The starting design is a nanobody with no confidently predicted position on its target, the protein component of ribonuclease P from Gammaproteobacteria. All structures and binding outcomes here are computed, not measured.

Target: MNYRFTRAQRLLTPADYSRTFDHPFRSSDRYFTVLAKAQAEKGQGRLGLAIAKKQLKKAHDRNLVKRIVRESFRLQQEKLTGFDIVVLVKGNVSLDNRQLLHQSLKQHWERIEKL

Starting nanobody: QVQLVESGGGLVQPGGSLRLSCAASGSSGFLYRVGWYRQAPGKQRELVAHITIRGSIDYADSVKGRFTISRDNAKNTVYLQMNSLKPEDTAVYYCNEGQVSYDINGRYREYEYESWGQGTQVTVSS

This is the structural model for those sequences.
Amino acid sequence: MNYRFTRAQRLLTPADYSRTFDHPFRSSDRYFTVLAKAQAEKGQGRLGLAIAKKQLKKAHDRNLVKRIVRESFRLQQEKLTGFDIVVLVKGNVSLDNRQLLHQSLKQHWERIEKL
Amino acid sequence: QVQLVESGGGLVQPGGSLRLSCAASGSSGFLYRVGWYRQAPGKQRELVAHITIRGSIDYADSVKGRFTISRDNAKNTVYLQMNSLKPEDTAVYYCNEGQVSYDINGRYREYEYESWGQGTQVTVSS
């Protein structure tokens, strides 16, 4: 099934990020910390990314991780309705095995679905 | 900081009904889990029912089939409809919001806010 990731699904403003950081649901593992905040009015899920240069120094690595996270979100977006989500990327991210990253993200999405 | 206000308690005869309300205010409103708890004199506080933001519900065995928990997200309010009340349901009823997380080891963690409201007294006279 083809799922789109649109501009409307991006967490865009500093206020949106600030609200999401204020007492969010938090799910962590070695690769990611995923923060989720319920939307005041339920709509499609929105995604923000936080990848510090000190965690991944190479620009192409940061871009690759962004694509992996966005792809995972796109494929699971029905599970994520009603939430604003920020993904924080940790320095332990292994780019050699992208399936481990997808498995990690899928578990985080399932935890949000069960809220 | 979420502020919770309980209301709707009172005196009722066995077999009667009451509807409790838990209204949330503050910057975040209800976030994840809201639980109704009760404490009878000389007993420990016990969970009666909880409801999550997505609507998952759980009840204590002693109230299943008699109590119904629900939420109205537009009003930031959680309700406990109590039917077929018994003298053993006599207690002060409290609501509280629980937070949940998964730590780096995947371990599920659950905690309640530090403060509890005054509660609302439910008395079922025999």

Numbering runs sequentially along each chain, not by an antibody scheme. Replacements are always in the binder, and each variant is built on and compared with the incumbent, the best design so far.

What is the likely effect of p.Tyr32Pro in CDR1 with p.Tyr102Phe in CDR3? Likely a loss in binding, so the starting design stays. Neither design settles into a reliable pose, leaving no contacts to explain the difference.

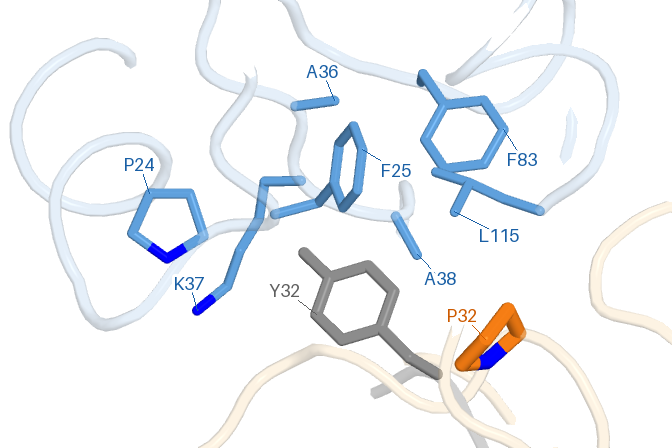
Binder p.Tyr32Pro near target Phe25, Ala36 and Ala38, with the old side chain gray, the new one orange and target residues blue. The close-ups each come from a single predicted structure, whose polar contacts are dashed; some don't hold up in repeat predictions, and the text doesn't count them.

Could p.Ser56Arg in CDR2 with p.Ile104Asp in CDR3 boost binding? Yes, the predicted gain is large, and this becomes the incumbent. A defined pose emerges: Arg56 hydrogen-bonds to the backbone of target Lys114 and Leu115, while Asp104 forms a salt bridge with target Lys90. Either or both may anchor the binder.

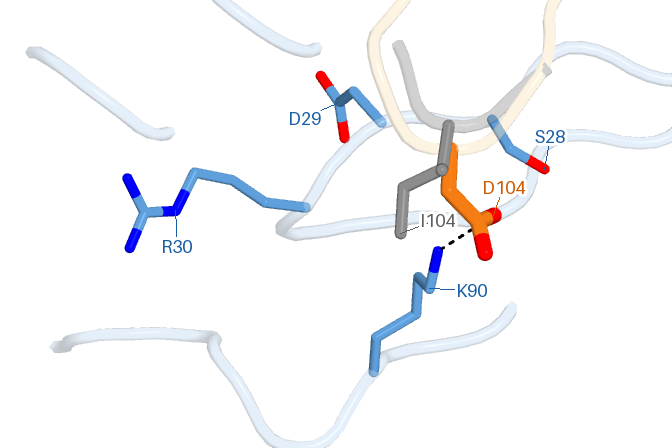
Binder p.Ile104Asp with target Ser28, Asp29, Arg30 and Lys90.

Should I prioritize p.Phe30Ser in CDR1 with p.Ser101Tyr in CDR3? Yes, predicted binding rises, and both carry forward. Binder Phe30 has no consistent partner, whereas serine grazes target Lys37 and Ala38. Tyr101, like the serine before it, rests against target Arg26. Its ring may cover that arginine better, though the two effects cannot be separated.

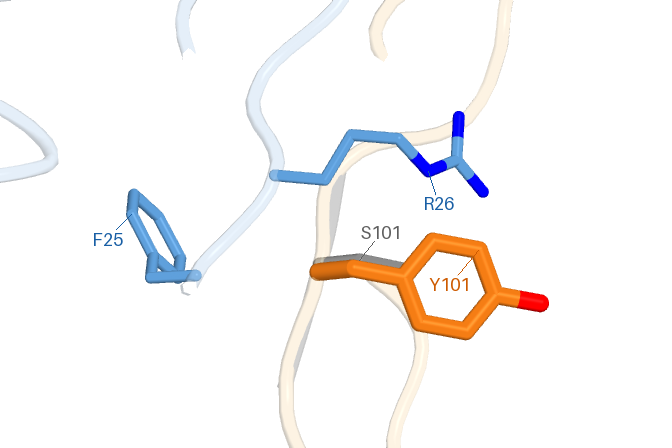
Binder p.Ser101Tyr with target Phe25 and Arg26.

Is p.Ser27Gly in CDR1 with p.Arg56Leu in CDR2 deleterious? Yes, binding is predicted to fall. Binder position 27 merely trades a glancing contact with target His23 for one with Asp22. Leu56 gives up arginine's packing on target Lys114 and its bonds to the Lys114 and Leu115 backbone, plausibly because leucine's side chain donates no hydrogen bonds.

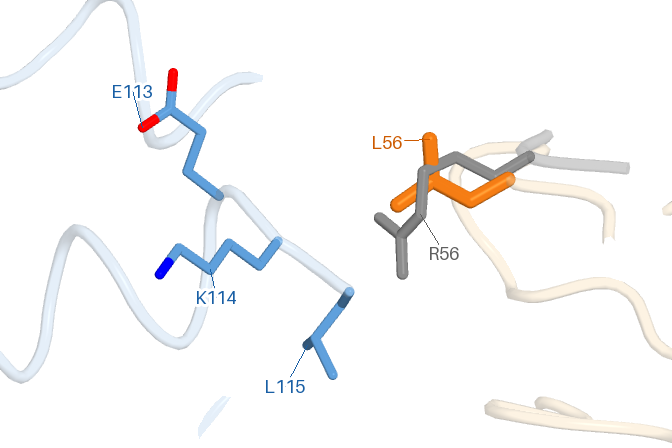
Binder p.Arg56Leu with target Glu113, Lys114 and Leu115.

True or false: p.Ser27Asp in CDR1 with p.Gly106Pro in CDR3 weakens binding. True, the prediction is much weaker, with no dependable pose. In the incumbent, Ser27 only brushes target His23, while the Gly106 backbone hydrogen-bonds to target Arg111. Proline may distort that stretch of loop, although the added negative charge could also contribute.

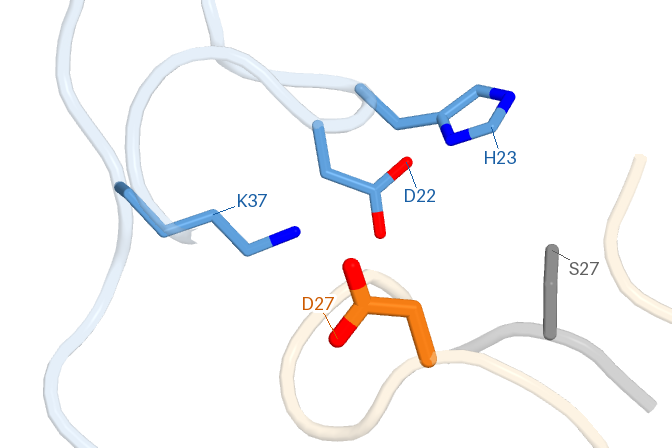
Binder p.Ser27Asp near target Asp22, His23 and Lys37, with the variant laid onto the earlier pose.

Does the variant with p.Ser28Asn in CDR1 and p.Arg54Tyr in CDR2 outperform the incumbent? No, it is predicted to underperform badly. Binder position 28 remains peripheral. Arg54 hydrogen-bonds to the backbone of target Lys79, Thr81, Ile112 and Glu113. Tyrosine packs against target Lys42, Gly82, Phe83 and Leu115 and bonds to the Gly82 and Leu115 backbone, but apparently cannot replace that network. Binder Ile53 and Tyr101 also lose packing.

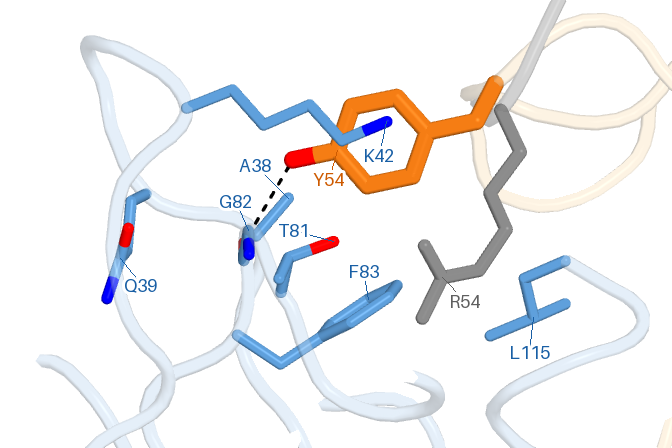
Binder p.Arg54Tyr with target Lys42, Thr81, Gly82, Phe83 and Leu115.

What is the likely effect of p.Arg54Tyr with CDR3's p.Tyr101Arg? Likely a loss in binding. Tyr54 again forfeits arginine's network, and Arg101 puts positive charge beside target Arg26, where tyrosine had packed, inviting repulsion. The pose shifts, and binder Tyr102 leaves target Phe25.

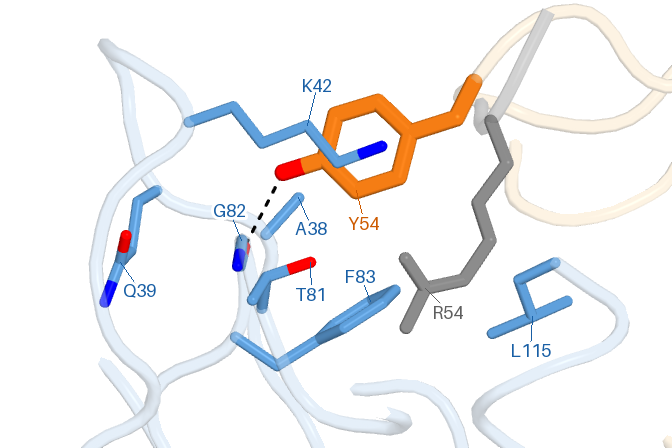
Binder p.Arg54Tyr with target Ala38, Lys42, Gly82, Phe83 and Leu115.

Could p.Gln99Arg with p.Val100Tyr, both in CDR3, boost binding? Yes, they likely do, and both join the incumbent. Gln99 has no lasting contact, while the longer arginine just reaches target His23. Tyr100 keeps valine's packing on target Phe25, perhaps with a better fit between aromatic rings. Neither replacement is tested alone.

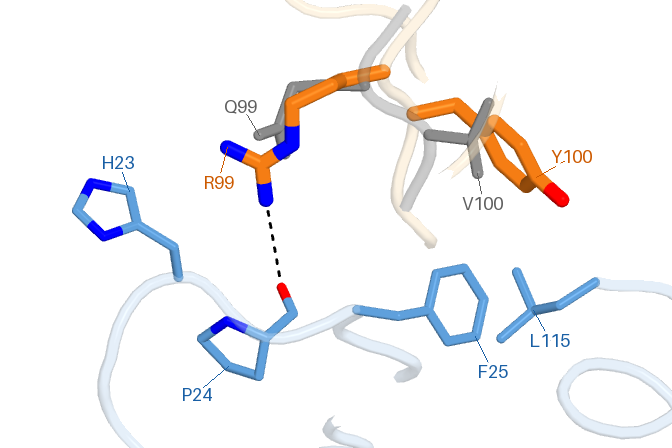
Binder p.Val100Tyr and p.Gln99Arg with target His23, Pro24, Phe25 and Leu115.

Should I prioritize p.Arg56Asn in CDR2 with p.Asp104Asn in CDR3? No, predicted binding falls sharply. The shorter Asn56 only skims target Lys114, which arginine packed against and hydrogen-bonded. Asn104 loses the salt bridge to target Lys90, suggesting that aspartate's shape is insufficient without its charge. Binder Arg54 also loses its bonds to target Ile112 and Glu113.

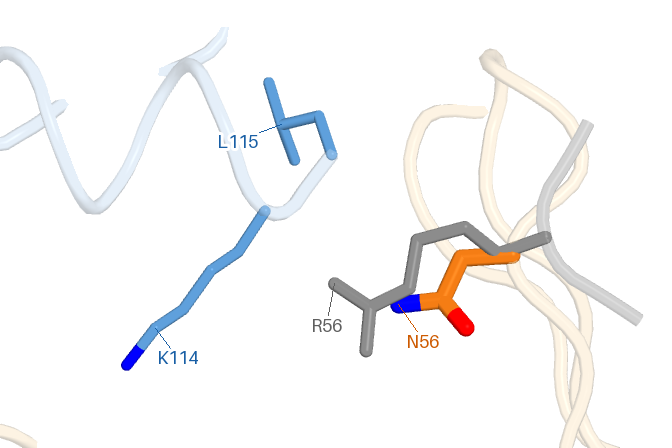
Binder p.Arg56Asn with target Lys114 and Leu115.

Is p.Ile53Gly in CDR2 deleterious? Yes, it is predicted to be. Isoleucine packs on target Ala38 and Leu115, whereas glycine makes only faint contact with target Lys42 and Leu115. Binder Arg54 gains a backbone bond with target Leu115 but loses its bond to Ile112. This lone replacement suggests that the nonpolar patch needs a side chain to cover it.

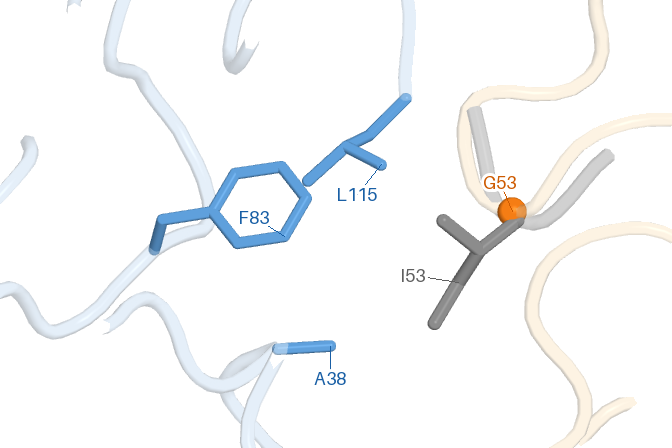
Binder p.Ile53Gly with target Ala38, Phe83 and Leu115.

True or false: p.Arg99Pro in CDR3 makes a weaker binder. True, much weaker in the prediction. Only a light touch on target His23 disappears at that position, but binder Tyr100 also comes off target Phe25, and Arg54 loosens from target Ile112 and Glu113. Proline's constrained backbone probably disturbs the loop, spreading the cost.

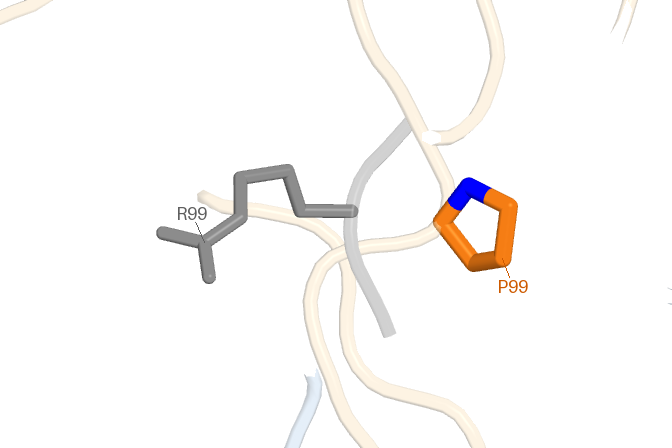
Binder p.Arg99Pro, with the old binder laid onto the new pose and no target residue close enough to draw.

Does the variant with p.Gly29Val in CDR1 outperform the incumbent? Yes, it is predicted to, and it takes over. Glycine grazes target Lys37, yet valine has no stable target contact. Elsewhere, binder Ile53 moves from target Leu115 to Phe83, Arg54 gains a backbone bond with Leu115, and binder Tyr32 loses its bond to target Ala36. The benefit may be indirect, perhaps from a stiffer loop.

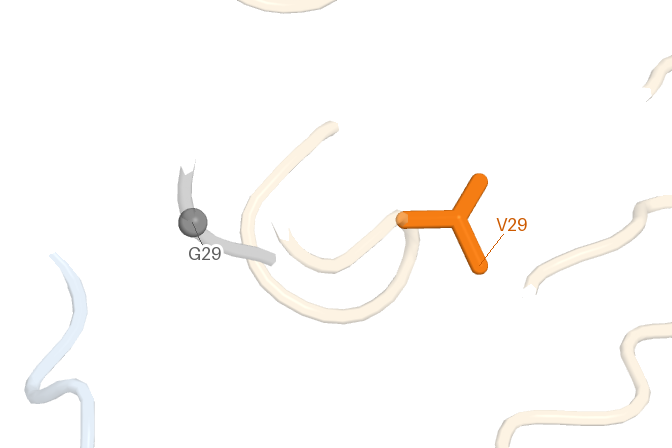
Binder p.Gly29Val, with the old binder laid onto the new pose and no target residue near enough to show.

What is the likely effect of p.Thr52Gly in CDR2 with p.Tyr102Leu in CDR3? Likely a large loss in binding, with the pose becoming uncertain. Thr52 lies lightly against target Lys114 and Leu115. Tyr102 packs on target Phe25, Ser27 and Arg111 and pairs its backbone with target Arg26 and Ser28. Leucine may fill that space poorly, though glycine could also loosen CDR2.

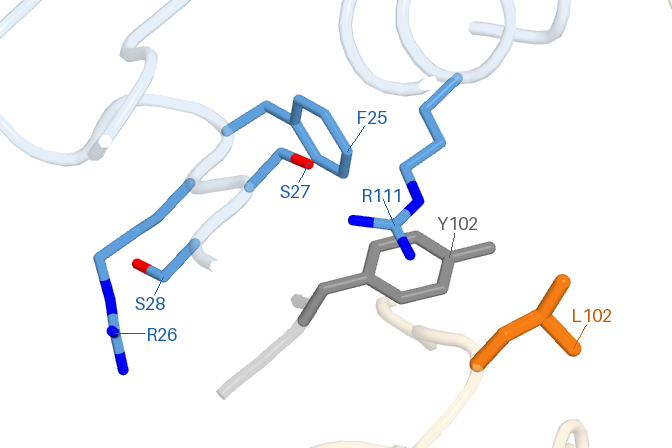
Binder p.Tyr102Leu near target Phe25, Arg26, Ser27, Ser28 and Arg111, with the variant laid onto the earlier pose.

Could p.Arg54Phe in CDR2 with p.Asp103Thr in CDR3 boost binding? No, they likely reduce it greatly. Thr103 bonds to target Ser28 and Arg111, where aspartate had only marginal contacts. Phe54 packs on target Lys42, Gly82 and Phe83 but loses arginine's hydrogen bonds, the more plausible cause. The pose shifts, breaking target contacts of binder Arg56, Arg99 and Tyr100.

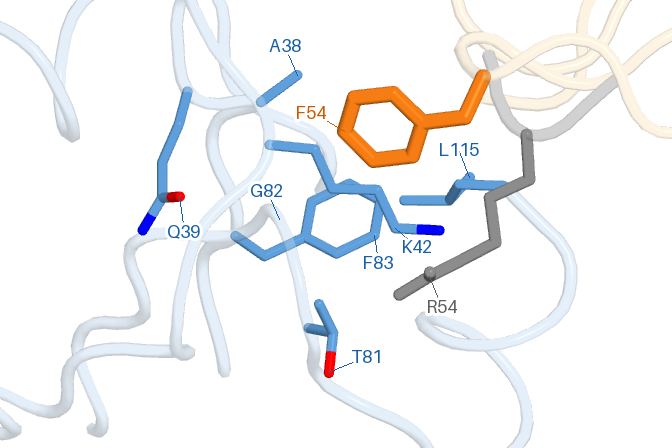
Binder p.Arg54Phe with target Lys42, Thr81, Gly82, Phe83 and Leu115.

Should I prioritize p.Leu31Phe in CDR1 with p.Tyr101Leu in CDR3? No, predicted binding drops steeply, and no convincing pose remains. In the incumbent, Leu31 sits on target Ala38 and Tyr101 on target Arg26. Phenylalanine may crowd the first site, or leucine may be a poor substitute for a ring at the second.

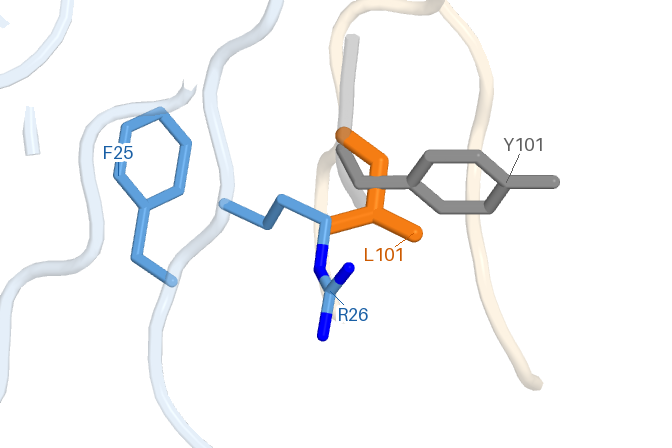
Binder p.Tyr101Leu with target Phe25 and Arg26.

The best design overall carries p.Gly29Val, p.Phe30Ser, p.Ser56Arg, p.Gln99Arg, p.Val100Tyr, p.Ser101Tyr and p.Ile104Asp. It is predicted to bind far better than the start, through a confidently modelled interface.

Final nanobody: QVQLVESGGGLVQPGGSLRLSCAASGSSVSLYRVGWYRQAPGKQRELVAHITIRGRIDYADSVKGRFTISRDNAKNTVYLQMNSLKPEDTAVYYCNEGRYYYDDNGRYREYEYESWGQGTQVTVSS

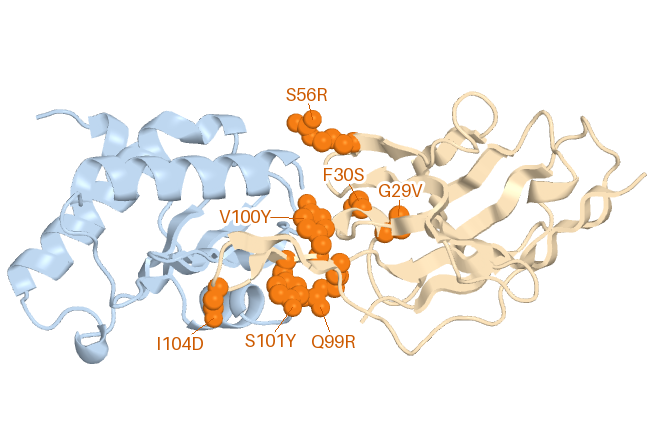
The final complex, with the target pale blue, the binder pale orange and side chains that differ from the start as orange spheres.

The predictions favor a binder that holds two areas of this target. Around the target's C-terminal end, they favor arginine at binder position 54, bonding to the backbone of target Lys79, Thr81, Ile112 and Glu113, and arginine at 56, lying against target Lys114. Nearby, binder Ile53 and Leu31 supply aliphatic packing on target Ala38, with Ile53 also reaching Phe83.

Along the target strand from Phe25 to Ser28, they favor tyrosines at binder positions 100 to 102, with backbone pairing at 102. Around these, binder Arg99 meets target His23 and Pro24, the Gly106 backbone bonds to target Arg111, and a negative charge at 104 pairs with target Lys90.

They disfavor glycine at binder position 53 and proline at 99. On the less certain evidence of paired replacements, they also disfavor aromatic rings at 54, shorter uncharged residues at 56, leucine at 101 or 102, positive charge at 101, loss of charge at 104 and proline at 106.